# Minibinder design against leucine-responsive regulatory protein

The target is the leucine-responsive regulatory protein from Actinomycetes.

Target sequence: MTDLPKDVRGLDHIDLELLSLLRADGRMPNNALAERVGIAPSTCLTRIRRLREIGAIRGFHADVDPSWIGRPIQAMIAVRIRSDARDGIGKFAESLAGIPAVRDVYFISGNYDFLLHVAAADVDDLRSVITERLSGTRLIAGTETYLIFEHRRGG

Starting binder sequence: GLHVYDEGDKVKLYDPEYPNWIIIAKGDMTLKNAKLILDVAEAFGFASEEDYEKFLEILEEAIEENEQ

In silico complex, binder last:
């Protein structure tokens, strides 16, 4: 795993501003983007294509409220792996990402190994994720569940 | 089932079978949040009627303090 703390990975000021504008509004029209950063529209399209090709832009997605797609129960679940199961931690991380209710998996430092953002269909689904999909495996030493009462996206 | 631990500014619900903790700050035990909190706890089930009654007392008291 490569940690690159600097933002000088071949991006100039215009690239960074395009990323900032698209992060705030992924549907901003190309002409508006180009005008805001002071370049020709064709150059703006080319820059955005390159930003996607190099992975600076991972994709364009709607920010969907899970309650509108039948998953209103949200929680953050901290997961600790048993010390004798750490050999398979990579495969385990992949399996966590495959759980339908799991939206994001973070491999973290500290007393827990992962944080999971979960959006469940109902409280029984949330319980099932914890009891069957997580704790039902022999890899987990324990979990801590934090209910999400409100989620606000930062700027 | 869930055992109930009152830790002053928070409540911890512990099921040793999995094991699993559910952590709730009392400041978040509001009228708005109460249904979700209780529905989640009931989905796991309490270890005893005593734990259930203890949790309801904590929840009710916290709601009163938060809604003042």

All structures and binding effects described here are computational predictions, not experimental measurements.

## Step 1: P19→R

The substitution P19→R, in the binder's third strand, is predicted to be helpful. Proline rests against target A141 and G142, with its backbone hydrogen bonded to target T143. Arginine gives up that packing but keeps the backbone pairing with T143, and its side chain hydrogen bonds to the backbone of target S135, I140 and A141. A guanidinium group can donate to several carbonyl oxygens at once, which probably accounts for the gain. This variant becomes the best design so far.

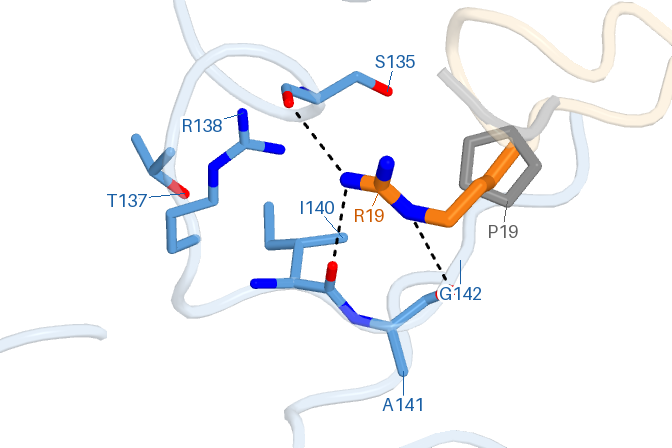
Binder P19→R with the old side chain in gray, the new one in orange, and target residues including S135, I140 and A141 in blue. Throughout, dashed lines are the polar contacts of just the one model drawn; only those that persist from model to model count as bonds in the text.

## Step 2: R19→K and F44→L

Together, R19→K and F44→L come out behind the best design so far in the prediction. Lysine keeps the positive charge and the strand pairing with target T143, but loses the hydrogen bonds to the backbone of target S135, I140 and A141. In the binder's first helix, leucine still touches target R127 but falls short of I130, and binder V40 loses touch with target V123. Either the missing bonds or the thinner packing could be responsible. Neither substitution is kept.

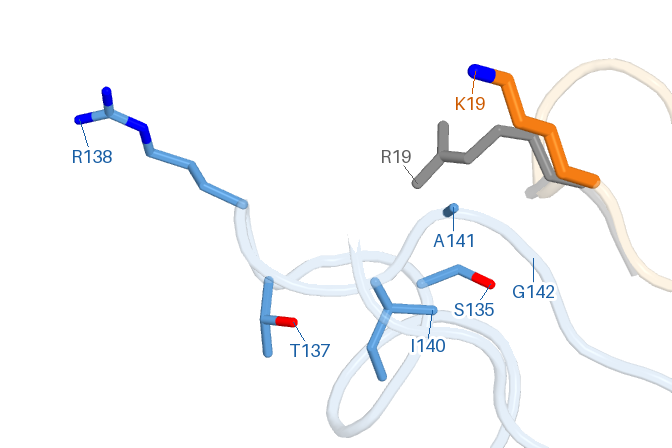
Binder R19→K beside target residues including S135, I140 and A141.

## Step 3: Y18→F and F44→Y

The predicted effect of Y18→F with F44→Y is negative. Without its hydroxyl, binder loop residue 18 no longer packs against target S135, although it keeps its backbone hydrogen bond there and its contact with target T131. With an added hydroxyl, binder residue 44 leaves target I130, a nonpolar side chain that may suit a plain ring better. Binder V40 also loses target L126, and binder A43 loses its backbone hydrogen bond to target R127. The two effects cannot be separated, and the pair is dropped.

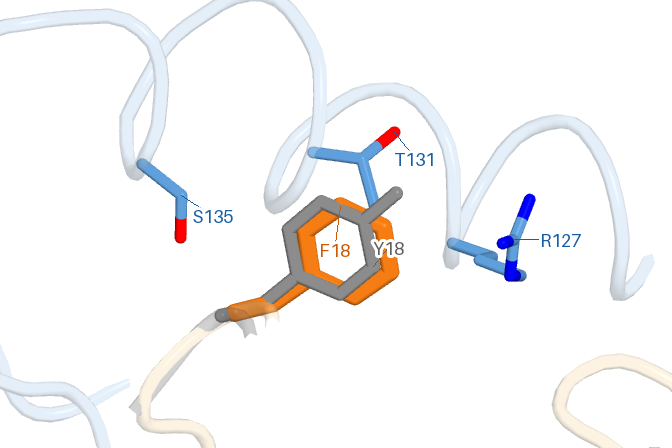
Binder Y18→F with target R127, T131 and S135.

## Step 4: N20→H

N20→H, in the binder's third strand, is predicted to be harmless but brings no gain. Histidine reproduces asparagine's contact with target I130 and its hydrogen bonds to target T143 and T145, and adds packing against T145. Both side chains can donate and accept hydrogen bonds, which may explain why they are interchangeable here. The binder keeps N20.

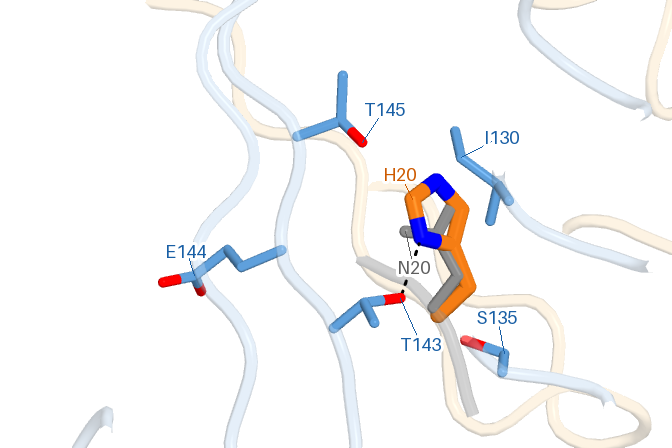
Binder N20→H near target residues including I130, T143 and T145.

## Step 5: N33→I and A43→D

Combining N33→I and A43→D in the binder's first helix is computed to be unfavorable. Isoleucine lies against target F149, as asparagine does. Aspartate keeps alanine's contacts and forms a salt bridge with target R127, but it also brings a negative charge close to target D124. That repulsion, or the cost of partly burying a carboxylate, may outweigh the salt bridge. Binder D28 and L36 also lose target F149 and I73 respectively, so the cause could lie with either substitution. Both are discarded.

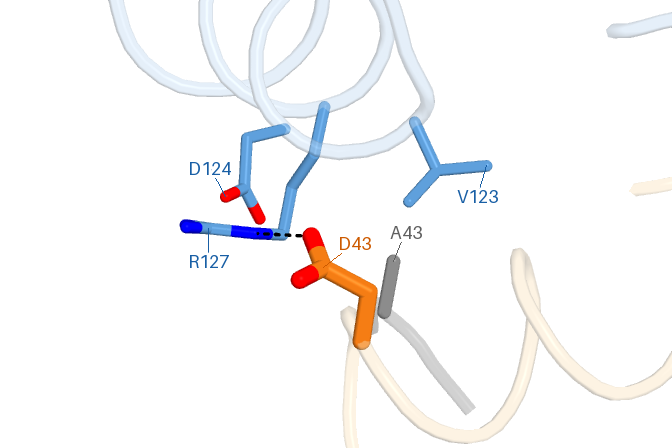
Binder A43→D with target V123, D124 and R127.

## Step 6: Y18→T and I23→L

Y18→T paired with I23→L is predicted to be harmful. Threonine retains the contact with target T131 and the backbone hydrogen bond to target S135, but like phenylalanine it does not pack against S135. Leucine preserves the strand's contacts with target E144 and Y146 and its backbone pairing with T145. The visible loss is at binder position 18, although replacing a strand-favoring isoleucine could also have a cost. The best design so far stays as it is.

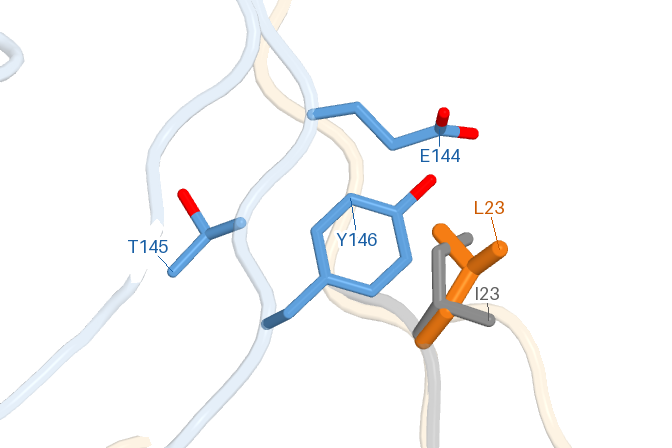
Binder I23→L alongside target E144, T145 and Y146.

## Step 7: I63→V

Shortening a side chain in the binder's second helix, I63→V, leaves the prediction about level. Neither residue makes lasting contact with the target, so a conservative change here would be expected to matter little. It is not carried forward.

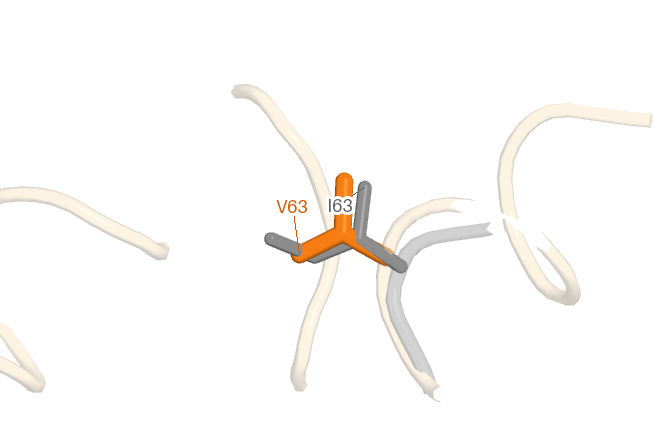
Binder I63→V, with no target residue near enough to be drawn.

## Step 8: W21→S and D28→S

With W21→S and D28→S, the design comes out ahead in the prediction. In the binder's third strand, S21 keeps the backbone pairing with target T143 and T145 and the contact with target E144. In the following loop, S28 touches target F149 as aspartate does. Binder N20 loses its hydrogen bonds to target T143 and T145, so the contacts do not explain the gain. Removing a bulky ring or a charge may ease the fit, but neither substitution can be credited alone. Both join R19 in the best design so far.

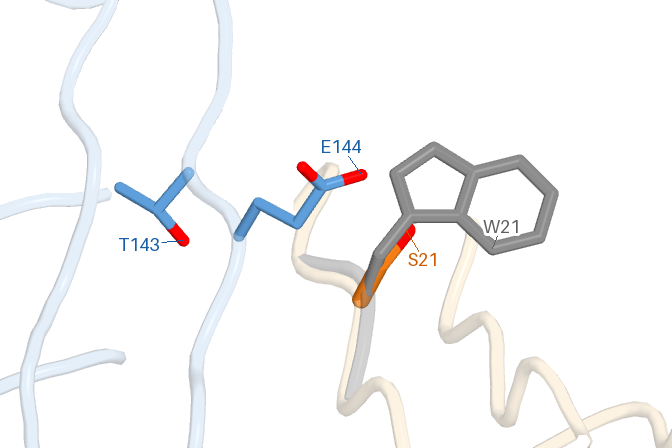
Binder W21→S next to target T143 and E144.

## Step 9: I22→W

I22→W is computed to be strongly unfavorable. Isoleucine, in the binder's third strand, only grazes target T145. Tryptophan makes fuller contact with it, while neighboring binder S21 loses its packing against target E144. These small shifts hardly account for so large a penalty. One possibility is that the bulky indole crowds its surroundings and strains the strand that pairs with the target. I22 stays.

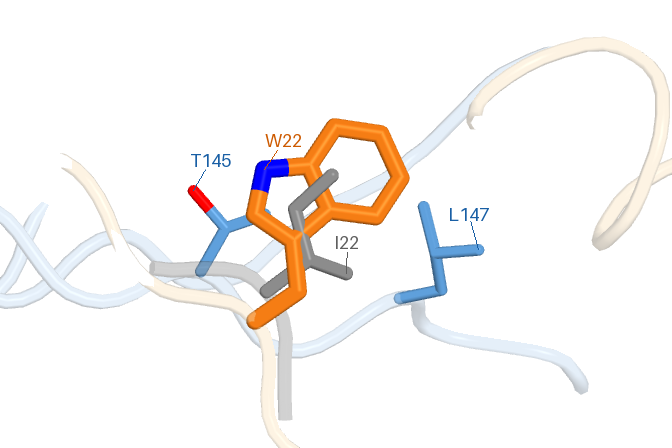
Binder I22→W with target T145 and L147.

## Step 10: A43→V

The predicted effect of A43→V is neutral. Valine keeps the contact with target V123 and the backbone hydrogen bond to target R127, and adds packing against D124 and R127, while binder V40 loses target V123. Valine reaches the same residues as the aspartate of step 5, which suggests that extra size at this position was not the difficulty there. Alanine is retained.

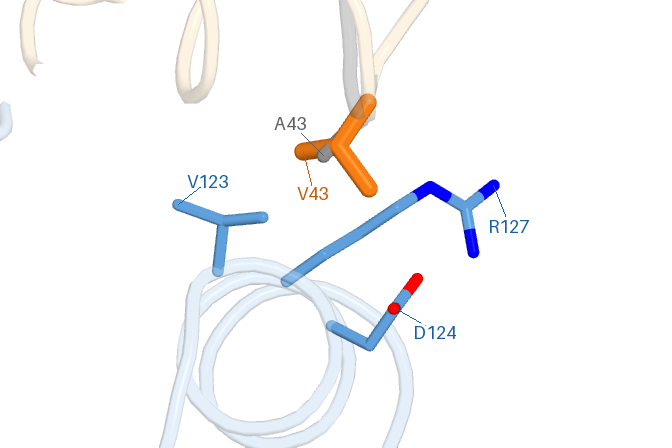
Binder A43→V facing target V123, D124 and R127.

## Step 11: L36→F

L36→F, in the binder's first helix, comes out level with the best design so far in the prediction. Leucine sits against target I73 and F149, and phenylalanine touches both while also reaching target L147. This nonpolar patch appears to have room for a ring without rewarding the extra contact. The substitution is not adopted.

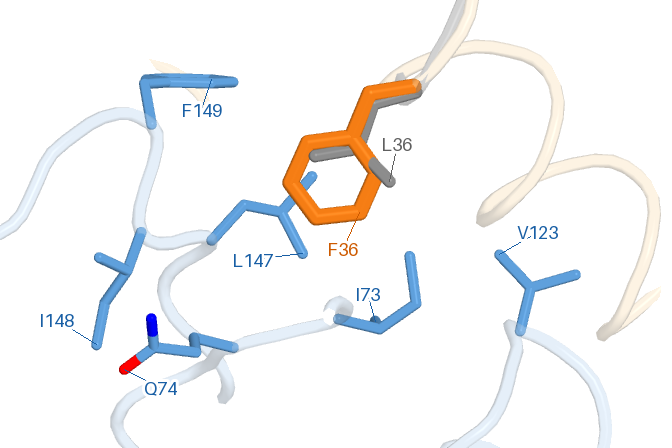
Binder L36→F among target residues including I73, L147 and F149.

## Step 12: N20→P and N33→S

N20→P with N33→S has a large negative predicted effect. Proline still touches target I130 and serine still touches target F149, but other contacts change. Binder Y18 stops packing against target S135, and binder R19 loses its hydrogen bonds to the backbone of target I140 and A141. A new contact between binder F44 and target T131 does not compensate. Proline restricts the backbone and has no amide hydrogen, so it plausibly distorts the strand and displaces its neighbors, though a contribution from serine cannot be excluded. Neither is kept.

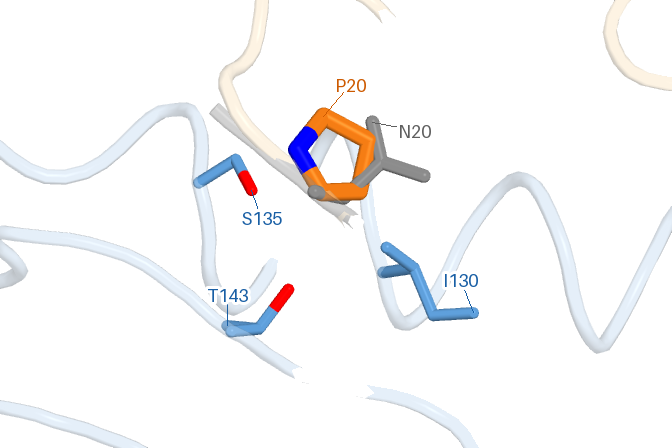
Binder N20→P with target I130, S135 and T143.

## Step 13: I22→N and N33→T

The design carrying I22→N and N33→T falls behind in the prediction. Threonine maintains the contact with target F149, and the new asparagine only brushes target T145 and L147. Binder N20 regains its hydrogen bonds to target T143 and T145, while binder S21 loses its packing against target E144. The contacts give no clear cause. Taken with step 9, the result may mean that binder position 22 needs a medium-sized nonpolar side chain to support the strand, although I22→N is not tested alone. The pair is set aside.

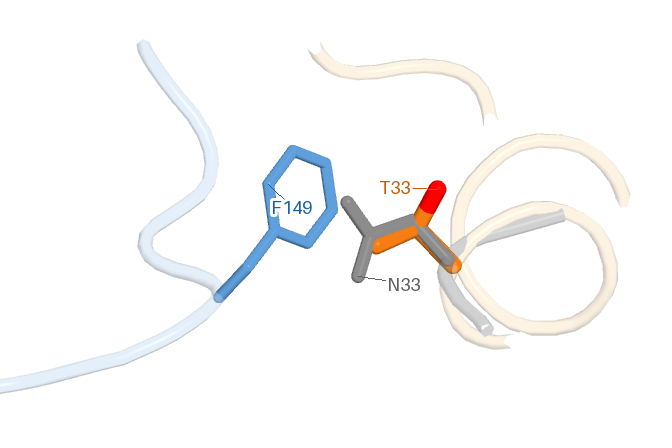
Binder N33→T beside target F149.

## Step 14: V40→L

V40→L is computed to make little difference. From the binder's first helix, both side chains meet target V123, L126 and L147, so the nonpolar match appears to be preserved. Binder L36 gains contact with target L147, and binder N20 recovers its hydrogen bonds to target T143 and T145, without a net benefit. The best design so far keeps V40.

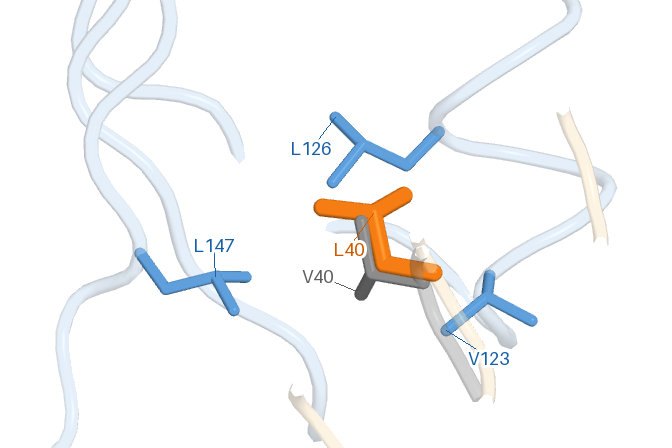
Binder V40→L with target V123, L126 and L147.

## Step 15: S21→A

Removing the serine hydroxyl through S21→A is predicted to be harmless, with no improvement. Alanine no longer packs against target E144, but the backbone pairing with target T143 and T145 persists. This suggests that the position contributes mainly through its backbone, and that the lost E144 contact is unlikely to explain steps 9 and 13. S21 remains.

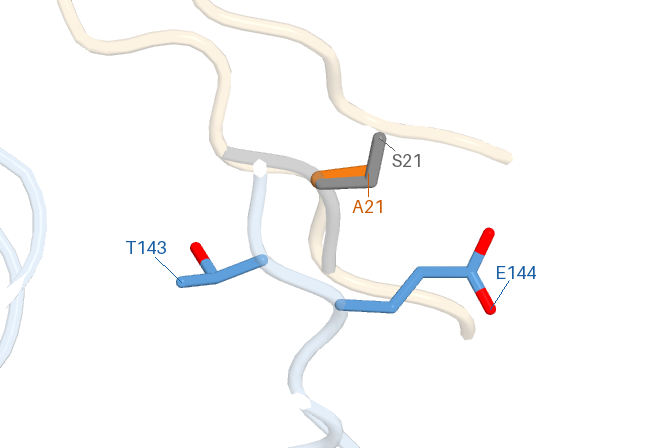
Binder S21→A next to target T143 and E144.

## Step 16: L36→V

L36→V comes out neither ahead nor behind in the prediction. The shorter valine stays against target F149 but no longer reaches target I73. Valine, leucine and phenylalanine fare alike here, so a nonpolar side chain touching F149 may be enough. Leucine is left in place.

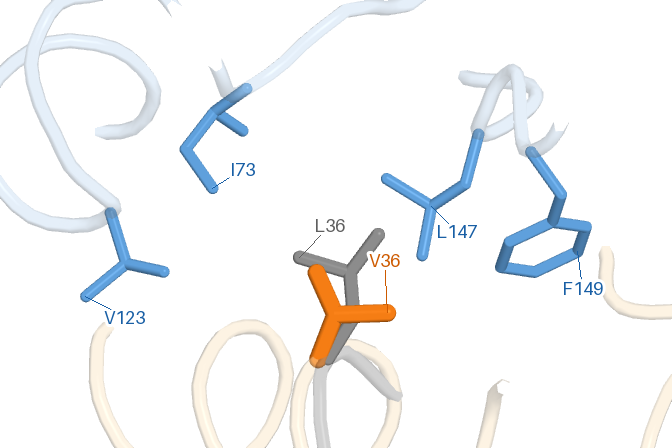
Binder L36→V with target I73, V123, L147 and F149.

## Step 17: R19→H and N33→R

R19→H together with N33→R is computed to be unfavorable. Histidine avoids the close approach of like charges between binder R19 and target R82, and keeps the pairing with target T143. Like lysine, however, it loses the hydrogen bonds to the backbone of target S135, I140 and A141. Binder R33 still touches target F149, but binder S28 and L36 lose target F149 and I73 respectively, while binder F44 gains target T131. The missing hydrogen bonds are a likely cause, though N33→R may share in the penalty. Neither is carried forward.

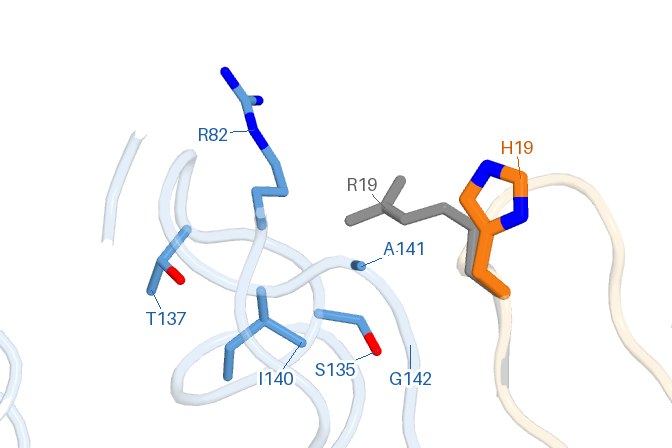
Binder R19→H near target residues including R82, S135, I140 and A141.

## Final design

The best design overall is the one from step 8, carrying P19→R, W21→S and D28→S. It comes out far ahead of the starting binder in the prediction, and its interface is modelled with confidence.

Final binder sequence: GLHVYDEGDKVKLYDPEYRNSIIIAKGSMTLKNAKLILDVAEAFGFASEEDYEKFLEILEEAIEENEQ

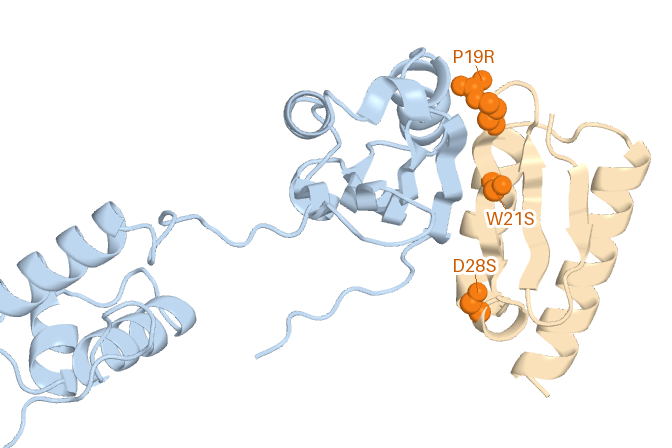
The whole final complex, with the target in pale blue, the binder in pale orange and the side chains that differ from the start as orange spheres.

## What this target wants from a binder

The predictions favor a binder strand whose backbone, at positions 19, 21 and 23, pairs with target T143 and T145. Arginine at binder position 19 is the only substitution shown to help alone, probably by hydrogen bonding to the backbone of target S135, I140 and A141, which lysine and histidine fail to do. Binder position 20 accepts asparagine or histidine, and position 21 serine or alanine. Serines at 21 and 28 are favored as a pair over tryptophan and aspartate. The best design also retains Y18 against target T131 and S135, and I23 against target E144 and Y146, although their replacements are tested only in combination.

Beside the strand, the predictions favor a largely nonpolar helix face. Binder L36 and I37 cover target F149, binder V40 meets target V123, L126 and L147, and binder F44 spans target R127 and I130. Binder positions 36, 40 and 43 tolerate modest nonpolar changes, but added bulk brings no predicted gain.

The clearest thing to avoid is tryptophan at binder position 22. Paired substitutions also argue, less directly, against proline at 20, asparagine at 22, aspartate at 43 near target D124, and replacements for binder F44 that give up target I130.